A binder for this site on the winged helix-turn-helix domain-containing protein from Rhodobacterales must cover a surface where aspartates and glutamates are interspersed with a few hydrophobic side chains. Nonpolar groups are favorably buried, whereas carboxylates are costly to take out of water unless they receive new partners, and both must be accommodated within one small interface.

The target sequence is: MGRPSGTGKLAAHVGFFRELVAQDPDITLYELRDALSDSEGVTVHHSAIAGLLRRLGFTHKKSRWWPPSDDVRR

The starting design, a helical minibinder of 85 residues, is: SPPPKNLLLAVHMVYQQVKALKDERLRRRLMKKVKELTRLRRKADREGLKKYKRELVRTFREVAAEMSGKNRREIERGMRHVLGQ

Predicted starting complex, target first:
Amino acid sequence: MGRPSGTGKLAAHVGFFRELVAQDPDITLYELRDALSDSEGVTVHHSAIAGLLRRLGFTHKKSRWWPPSDDVRR
Amino acid sequence: SPPPKNLLLAVHMVYQQVKALKDERLRRRLMKKVKELTRLRRKADREGLKKYKRELVRTFREVAAEMSGKNRREIERGMRHVLGQ
């Protein structure tokens, strides 16, 4: 229970992160944090962003974010 | 002030505006340029950064020509940031 406010804060920015990763799959968590801070004035720990992306179905492999697949992983 | 630090947001702004374009062929062509810009940013050393900024300004101009009002002003403001103005 104790730490949901960070992820709740990020819920309003799901589209922002999804679009950035779609545009630039090699984007780092620090770049995403800095982009959010510069764009919206919101600062969060990069681990909260990683958690959000993983909950959205992204995976991080080869220094790249891979979008959710609609193959067999359902 | 170091406006080049946020060239990622500048490219992302172009990406969002290109997505909004009505002309499908233009949208597809400019989206390919956005992807190219993203790759150039990743590989940019100091000299590559100059090339990246030039291509970004060129892309901004093409997108701005298709926009009006507030969206156009935002693109043009982003272009001035890239130029260091």

Every structure and binding effect described here is a computational prediction, and none has been measured.

In the starting model, the binder's first helix lays Leu8 against target Ile27 and Glu31, and Leu9 against target Phe16, Ala35, Asp38 and Ser39. Further along that helix, His12, Tyr15 and Lys19 gather around target Glu19 and Gln23. The second helix contributes Val34, Thr38, Arg41 and Arg42, which between them meet target Gln23, Glu31 and the loop residues Asp24 and Asp26. Each round makes one or more replacements in the best binder so far, called the baseline.

Round 1 combines Leu8Tyr, Lys19Glu and Arg41Glu. This variant, set against the baseline, is predicted to be a much weaker binder of the target. In the baseline, binder Lys19 forms a salt bridge with target Glu19, and binder Arg41 pairs with target Asp24 and Glu31. Glutamates would confront these acids with like charge, while tyrosine adds bulk beside target Ile27. The variant cannot be placed reliably on the target, and although repulsion is a plausible cause, the three effects cannot be separated.

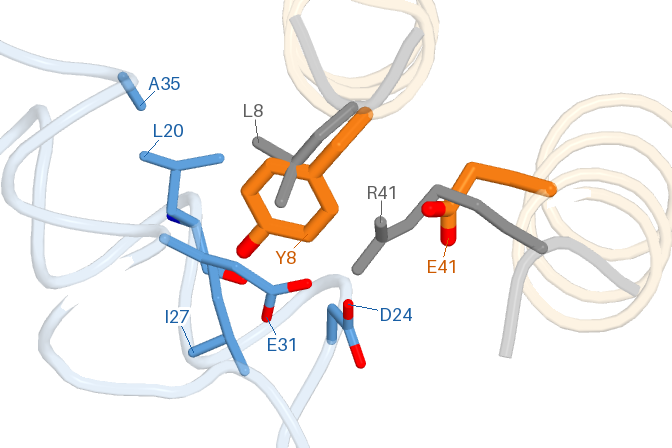
Leu8Tyr and Arg41Glu are overlaid on the baseline pose near target Leu20, Asp24, Ile27, Glu31 and Ala35, with old side chains in gray, new ones in orange and target residues in blue. Throughout, dashed lines are the polar contacts of just the one model drawn; the discussion ignores those that don't recur across predictions.

Under Lys19Ile, in round 2, predicted binding to the target is far worse. The lysine's long, flexible chain carries a positive charge to target Glu19, whereas isoleucine is short, branched and neutral. No dependable arrangement of the complex emerges, which suggests that this salt bridge helps to locate the first helix.

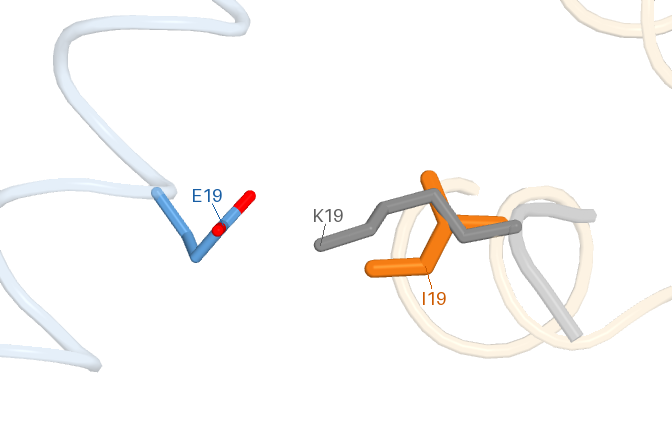
Lys19Ile is overlaid on the baseline pose beside target Glu19.

In round 3, the computed binding call for Leu8Lys is a loss. The binder's leucine rests on target Ile27 and Glu31. A lysine might in principle pair with that glutamate, but the model finds no settled position for the variant. A reasonable inference is that a charged group poorly replaces the nonpolar contact with Ile27, even with an acid nearby.

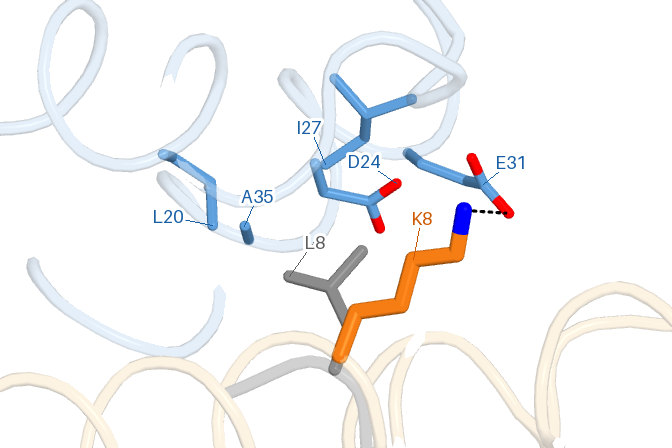
Leu8Lys is shown among target Leu20, Asp24, Ile27, Glu31 and Ala35.

Round 4 introduces Tyr15Phe, Lys19Asn and Arg41Tyr, and the variant is modelled as a far weaker binder than the baseline. Phenylalanine lacks the hydroxyl with which binder Tyr15 can hydrogen-bond to target Glu19. The other replacements remove the positive charges facing target Glu19, Asp24 and Glu31. The new contacts are uncertain, and the result may reflect several carboxylates losing their partners at once.

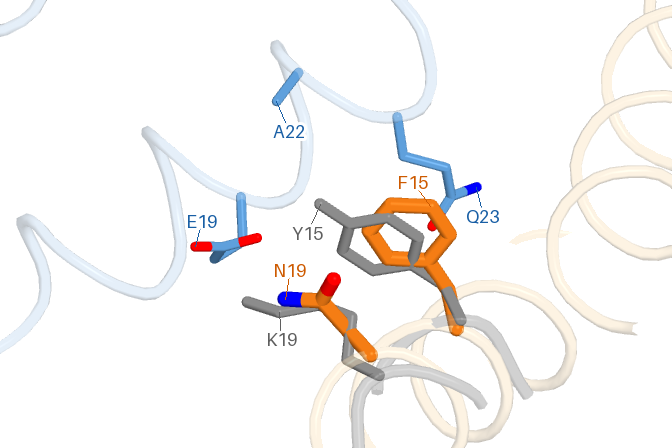
Tyr15Phe and Lys19Asn are superimposed on the baseline pose with target Glu19, Ala22 and Gln23.

With Thr59Ile, in round 5, predicted binding is far better. Position 59 lies in the binder's third helix, and neither side chain keeps contact with the target. Elsewhere, binder Lys5 gains a hydrogen bond to the backbone of target Asp38, binder Leu8 loses its packing against target Ile27, and binder Asp45 comes close to the like-charged target Glu31. These shifts do not readily explain so large a gain. Isoleucine is more hydrophobic than threonine and better suited to a helix, so it may stabilize the binder's own fold. Thr59Ile is carried forward into the baseline.

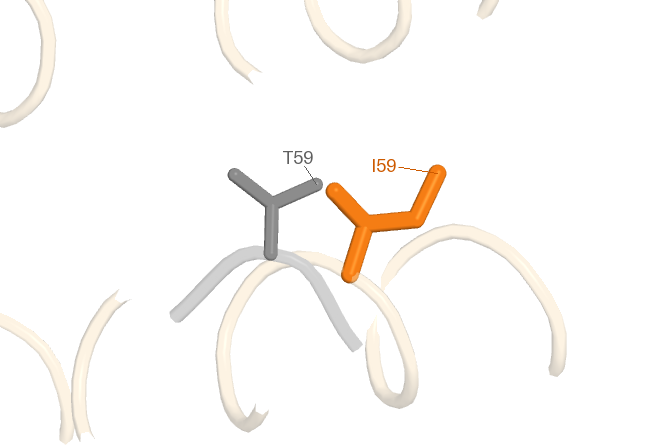
Thr59Ile is shown with the earlier binder laid onto the new pose, and no target residue is near enough to be drawn.

The prediction for Lys19Glu, in round 6, is a large loss of binding. The baseline lysine both lies against target Glu19 and forms a salt bridge with it, and with the charge reversed the binding geometry becomes unreliable. Since neutral isoleucine also fares badly here, losing the attraction is probably damaging even without added repulsion.

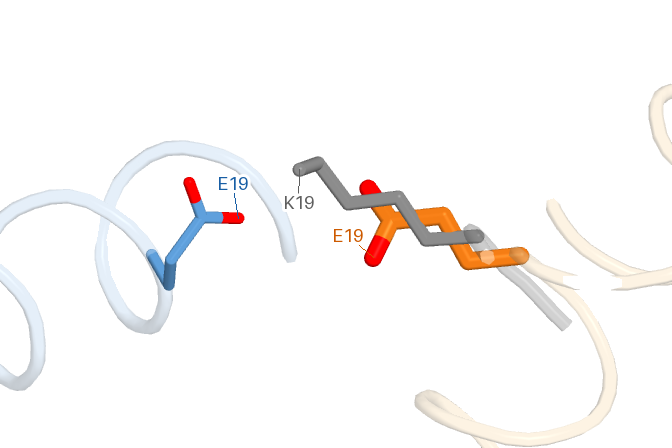
Lys19Glu is superimposed on the baseline pose next to target Glu19.

The Leu8Phe variant of round 7 is expected to be a much weaker binder than the baseline. The binder's leucine now only grazes target Leu20, Ile27, Glu31 and Ala35, whereas phenylalanine settles against Leu20, Ile27 and Ala35. Fuller hydrophobic contact would ordinarily seem helpful, so the contacts leave the result unexplained. One possibility is that the rigid ring disturbs the seating of the rest of the helix.

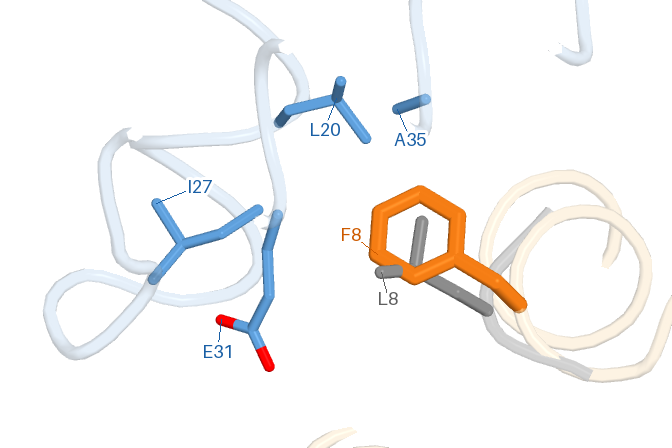
Leu8Phe is shown with target Leu20, Ile27, Glu31 and Ala35.

Under Asn6Ser, His12Phe and Lys70Glu, in round 8, modelled binding is far worse. Asn6, in a binder loop, hydrogen-bonds to target Asp38, which the shorter serine scarcely reaches. Binder Phe12 retains the histidine's contacts with target Glu19 and Leu20 and adds Phe16, but gives up the hydrogen bond to target Gln23. Position 70, in the binder's fourth helix, stays out of the interface, and binder Asp45 no longer lies close to target Glu31. The lost hydrogen bonds are plausible causes, although this round isolates neither.

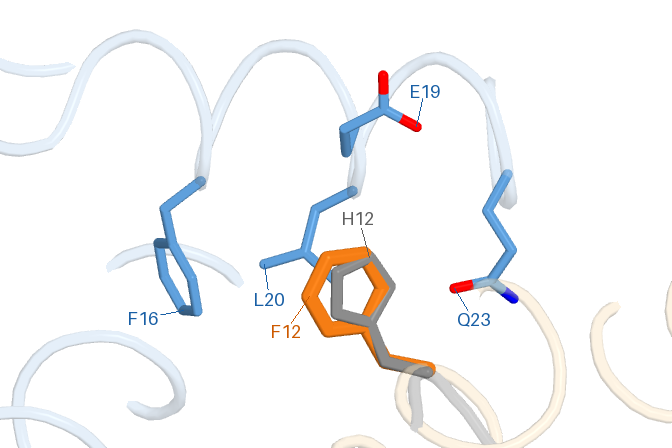
His12Phe is shown with target Phe16, Glu19, Leu20 and Gln23.

In round 9, the computed call for Leu9Ile is a large loss of binding. Binder Leu9 sits against target Phe16, Asp38 and Ser39, while its isomer yields no well-defined complex. The two are similar in size and hydrophobicity, so shape is the likely issue. Isoleucine branches next to the backbone, which redistributes its bulk and restricts its orientations in a helix.

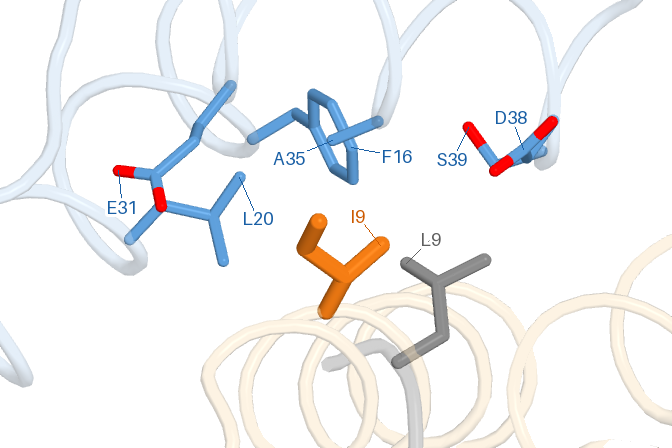
Leu9Ile is shown amid target Phe16, Leu20, Glu31, Ala35, Asp38 and Ser39.

Round 10 makes the replacement Thr38Arg, giving a variant predicted to bind much more weakly than the baseline. From the binder's second helix, the threonine hydrogen-bonds to target Gln23 and rests against Asp24. Arginine offers a charge complementary to that aspartate, yet the variant has no trustworthy placement. Its long side chain probably cannot reproduce the close fit of a small hydroxyl-bearing residue.

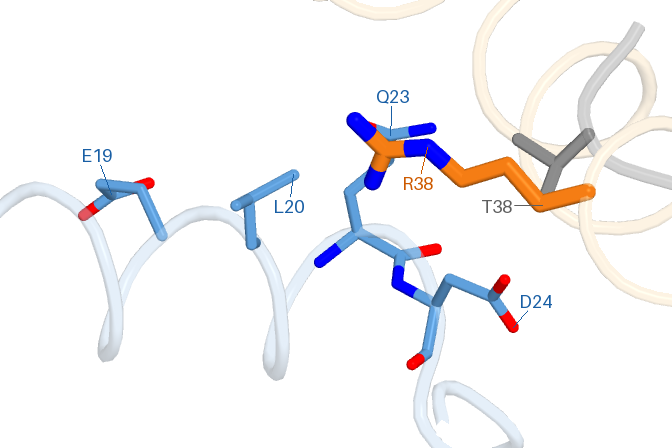
Thr38Arg is overlaid on the baseline pose near target Glu19, Leu20, Gln23 and Asp24.

With His12Phe, Lys35Glu and Glu76Leu, in round 11, predicted binding is far worse. Binder Phe12 again trades the hydrogen bond to target Gln23 for contact with Phe16, while binder positions 35 and 76 have no lasting target contact before or after. Binder Leu9 gains contact with target Ala35, but binder Lys5 and Asn6 lose their hydrogen bonds to target Asp38, and binder Lys19 no longer packs against target Glu19. Added nonpolar contact apparently fails to compensate, though no single replacement can be held responsible.

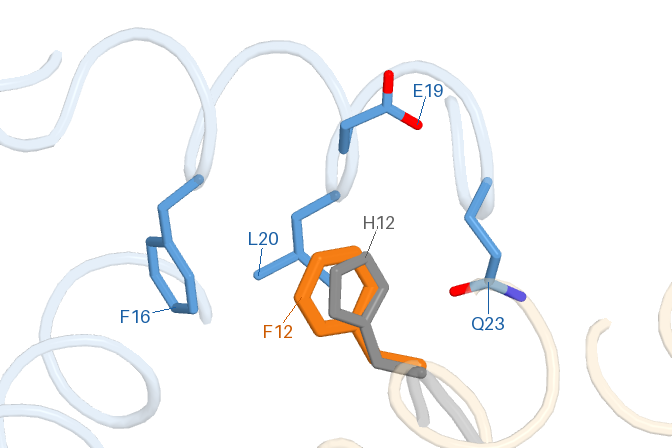
His12Phe is drawn in this variant alongside target Phe16, Glu19, Leu20 and Gln23.

Round 12 joins Asn6Tyr, Gln16Ala and Thr38Gln, for which the prediction is a large loss of binding. In the baseline, binder Asn6 and Thr38 hydrogen-bond to target Asp38 and Gln23 respectively, and binder Gln16 only brushes target Glu19. Tyrosine and glutamine can also form hydrogen bonds, but hold their polar groups further from the backbone. Mismatched reach is thus a possible explanation, which remains untested because the replacements come together and their contacts are unresolved.

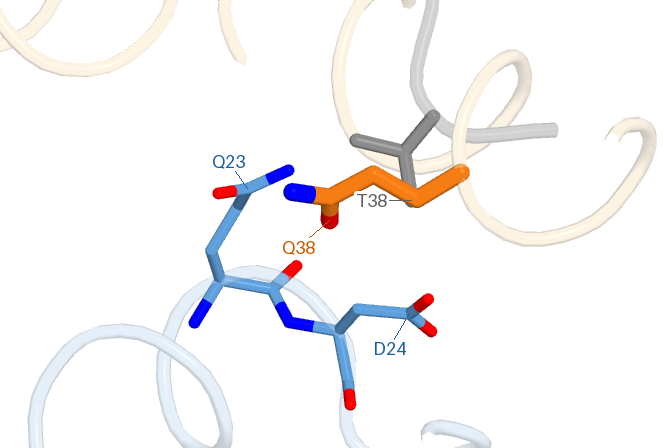
Thr38Gln is superimposed on the baseline pose beside target Gln23 and Asp24.

In round 13, His12Phe is made alone, and the variant is modelled as a much weaker binder than the baseline. Histidine lies against target Glu19 and Leu20 while hydrogen-bonding to Gln23, and phenylalanine offers a ring with no polar atoms. This time no reliable complex is obtained. The replacement is therefore sufficient for a large predicted loss, probably through the missing hydrogen bond, although its companions in rounds 8 and 11 need not be harmless.

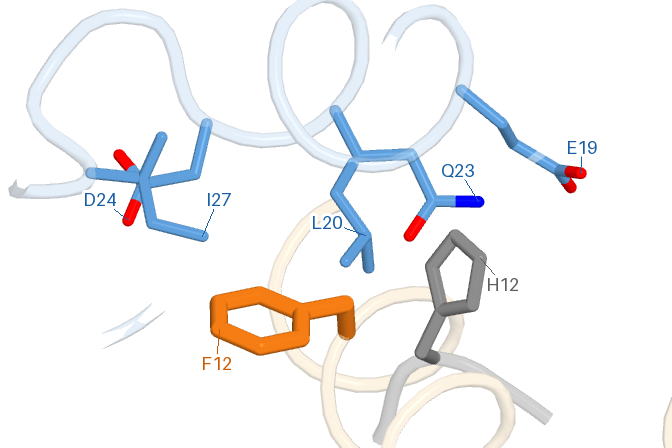
His12Phe is shown with target Glu19, Leu20, Gln23, Asp24 and Ile27.

Under His12Tyr, in round 14, computed binding is far worse. Tyrosine is both aromatic and polar, but its hydroxyl projects well beyond the ring nitrogens of histidine, and the variant's position on the target is indeterminate. Taken with the phenylalanine result, this suggests that target Gln23 needs a partner at the distance the smaller ring provides.

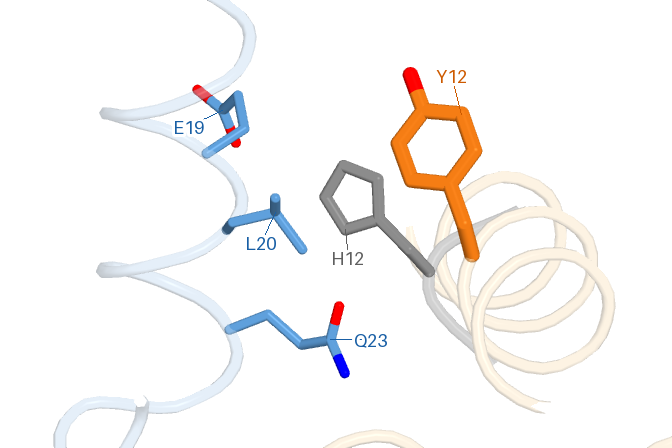
His12Tyr is overlaid on the baseline pose with target Glu19, Leu20 and Gln23.

The predicted binding call for Tyr15Trp, in round 15, is a large loss. Binder Tyr15 lies across target Glu19 and Gln23 and hydrogen-bonds to the former, whereas no such contacts can be assigned with confidence to tryptophan. The indole is broader and has its hydrogen-bond donor in a different place, so it may be unable to serve both roles together.

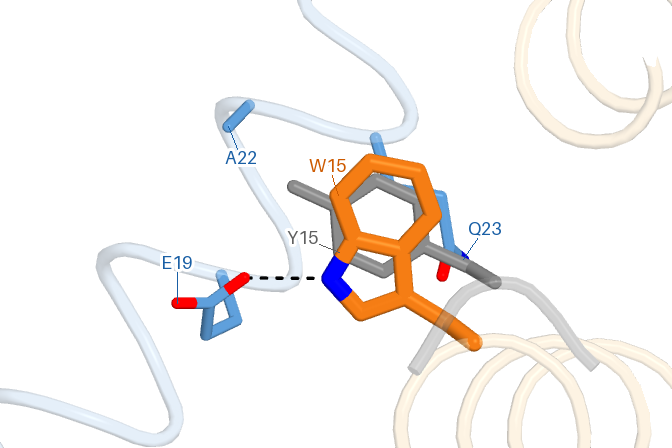
Tyr15Trp is shown beside target Glu19, Ala22 and Gln23.

Round 16 combines Lys5Gln, Leu8Trp and Leu9Phe, a variant expected to bind far more weakly than the baseline. Binder Lys5 ordinarily rests on target Asp38 and hydrogen-bonds to its backbone, while the two leucines face the patch containing target Phe16, Leu20 and Ile27. The model reaches no clear arrangement for the variant. Crowding by the aromatic rings would agree with round 7, but the loss of the lysine may also contribute.

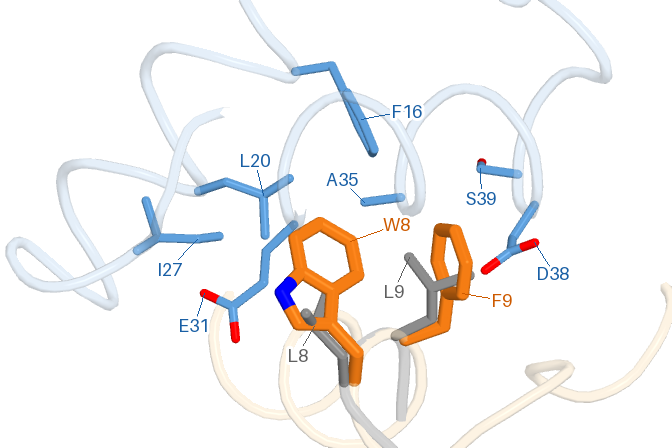
Leu8Trp and Leu9Phe are overlaid on the baseline pose among target Phe16, Leu20, Ile27, Glu31, Ala35, Asp38 and Ser39.

With Ala10Tyr, Asp45Ala and Val57Ile, in round 17, predicted binding is better. Asp45, in the binder's second helix, holds a negative charge near target Glu31, and alanine removes it without making a contact of its own. Positions 10 and 57, in the binder's first and third helices, have no persistent target contact in either form. Relief of repulsion is the most visible explanation, but effects on the binder's fold cannot be excluded. All three replacements enter the baseline.

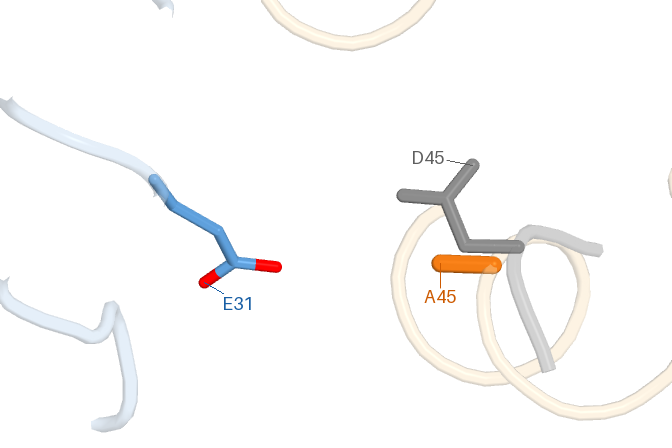
Asp45Ala is shown with target Glu31.

In round 18, the computed binding call for Gln16Glu is essentially no change. The glutamine, in the binder's first helix, makes only glancing contact with target Glu19, and glutamate puts a like charge close to that residue. A side chain so lightly engaged may remain hydrated enough to screen the repulsion. The baseline retains Gln16.

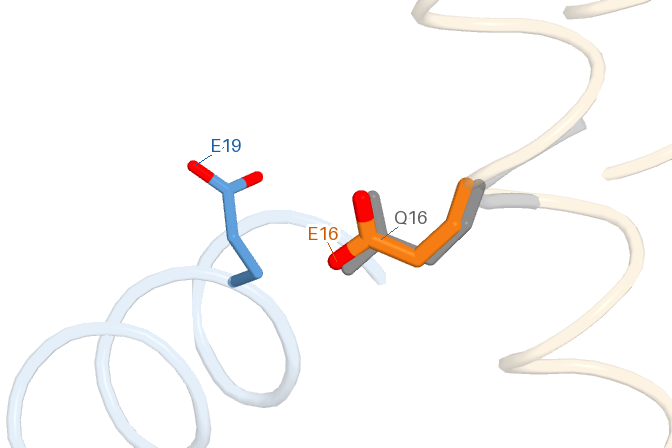
Gln16Glu is shown next to target Glu19.

The best design overall is that of round 17, which carries Ala10Tyr, Asp45Ala, Val57Ile and Thr59Ile. It is predicted to bind far better than the starting design, and its interface is modelled with confidence.

Its sequence is: SPPPKNLLLYVHMVYQQVKALKDERLRRRLMKKVKELTRLRRKAAREGLKKYKRELIRIFREVAAEMSGKNRREIERGMRHVLGQ

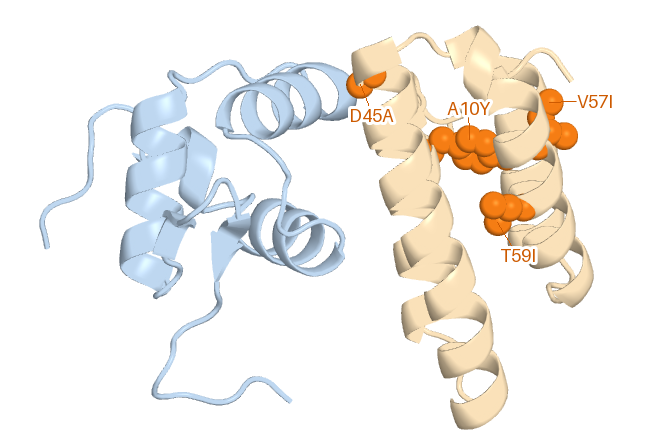
The whole final complex is shown with the target in pale blue, the binder in pale orange and the side chains that differ from the start as orange spheres.

The predictions favor a binder whose first helix offers this target closely fitted side chains. Leucine is preferred at position 8, beside target Glu31, and at position 9, against target Phe16, Asp38 and Ser39. Binder position 12 calls for histidine's small polar ring to meet target Gln23, and positions 15 and 19 for a tyrosine and a positive charge to partner target Glu19. On the second helix, a compact threonine at position 38 suits target Gln23 and Asp24. Binder Arg41 and Arg42 together engage target Asp24, Asp26 and Glu31, and binder Lys5 and Asn6 hydrogen-bond to target Asp38, although none of these four binder residues is tested alone.

The same predictions disfavor larger rings at binder positions 8, 12 and 15, lysine at 8, branching near the backbone at 9, a long side chain at 38 and loss of the positive charge at 19. An acid at binder position 45 may also be best avoided, whereas one at position 16 is tolerated. The modelled gains come from keeping the contacting side chains intact and placing more hydrophobic residues at certain positions outside the interface, most clearly isoleucine at position 59.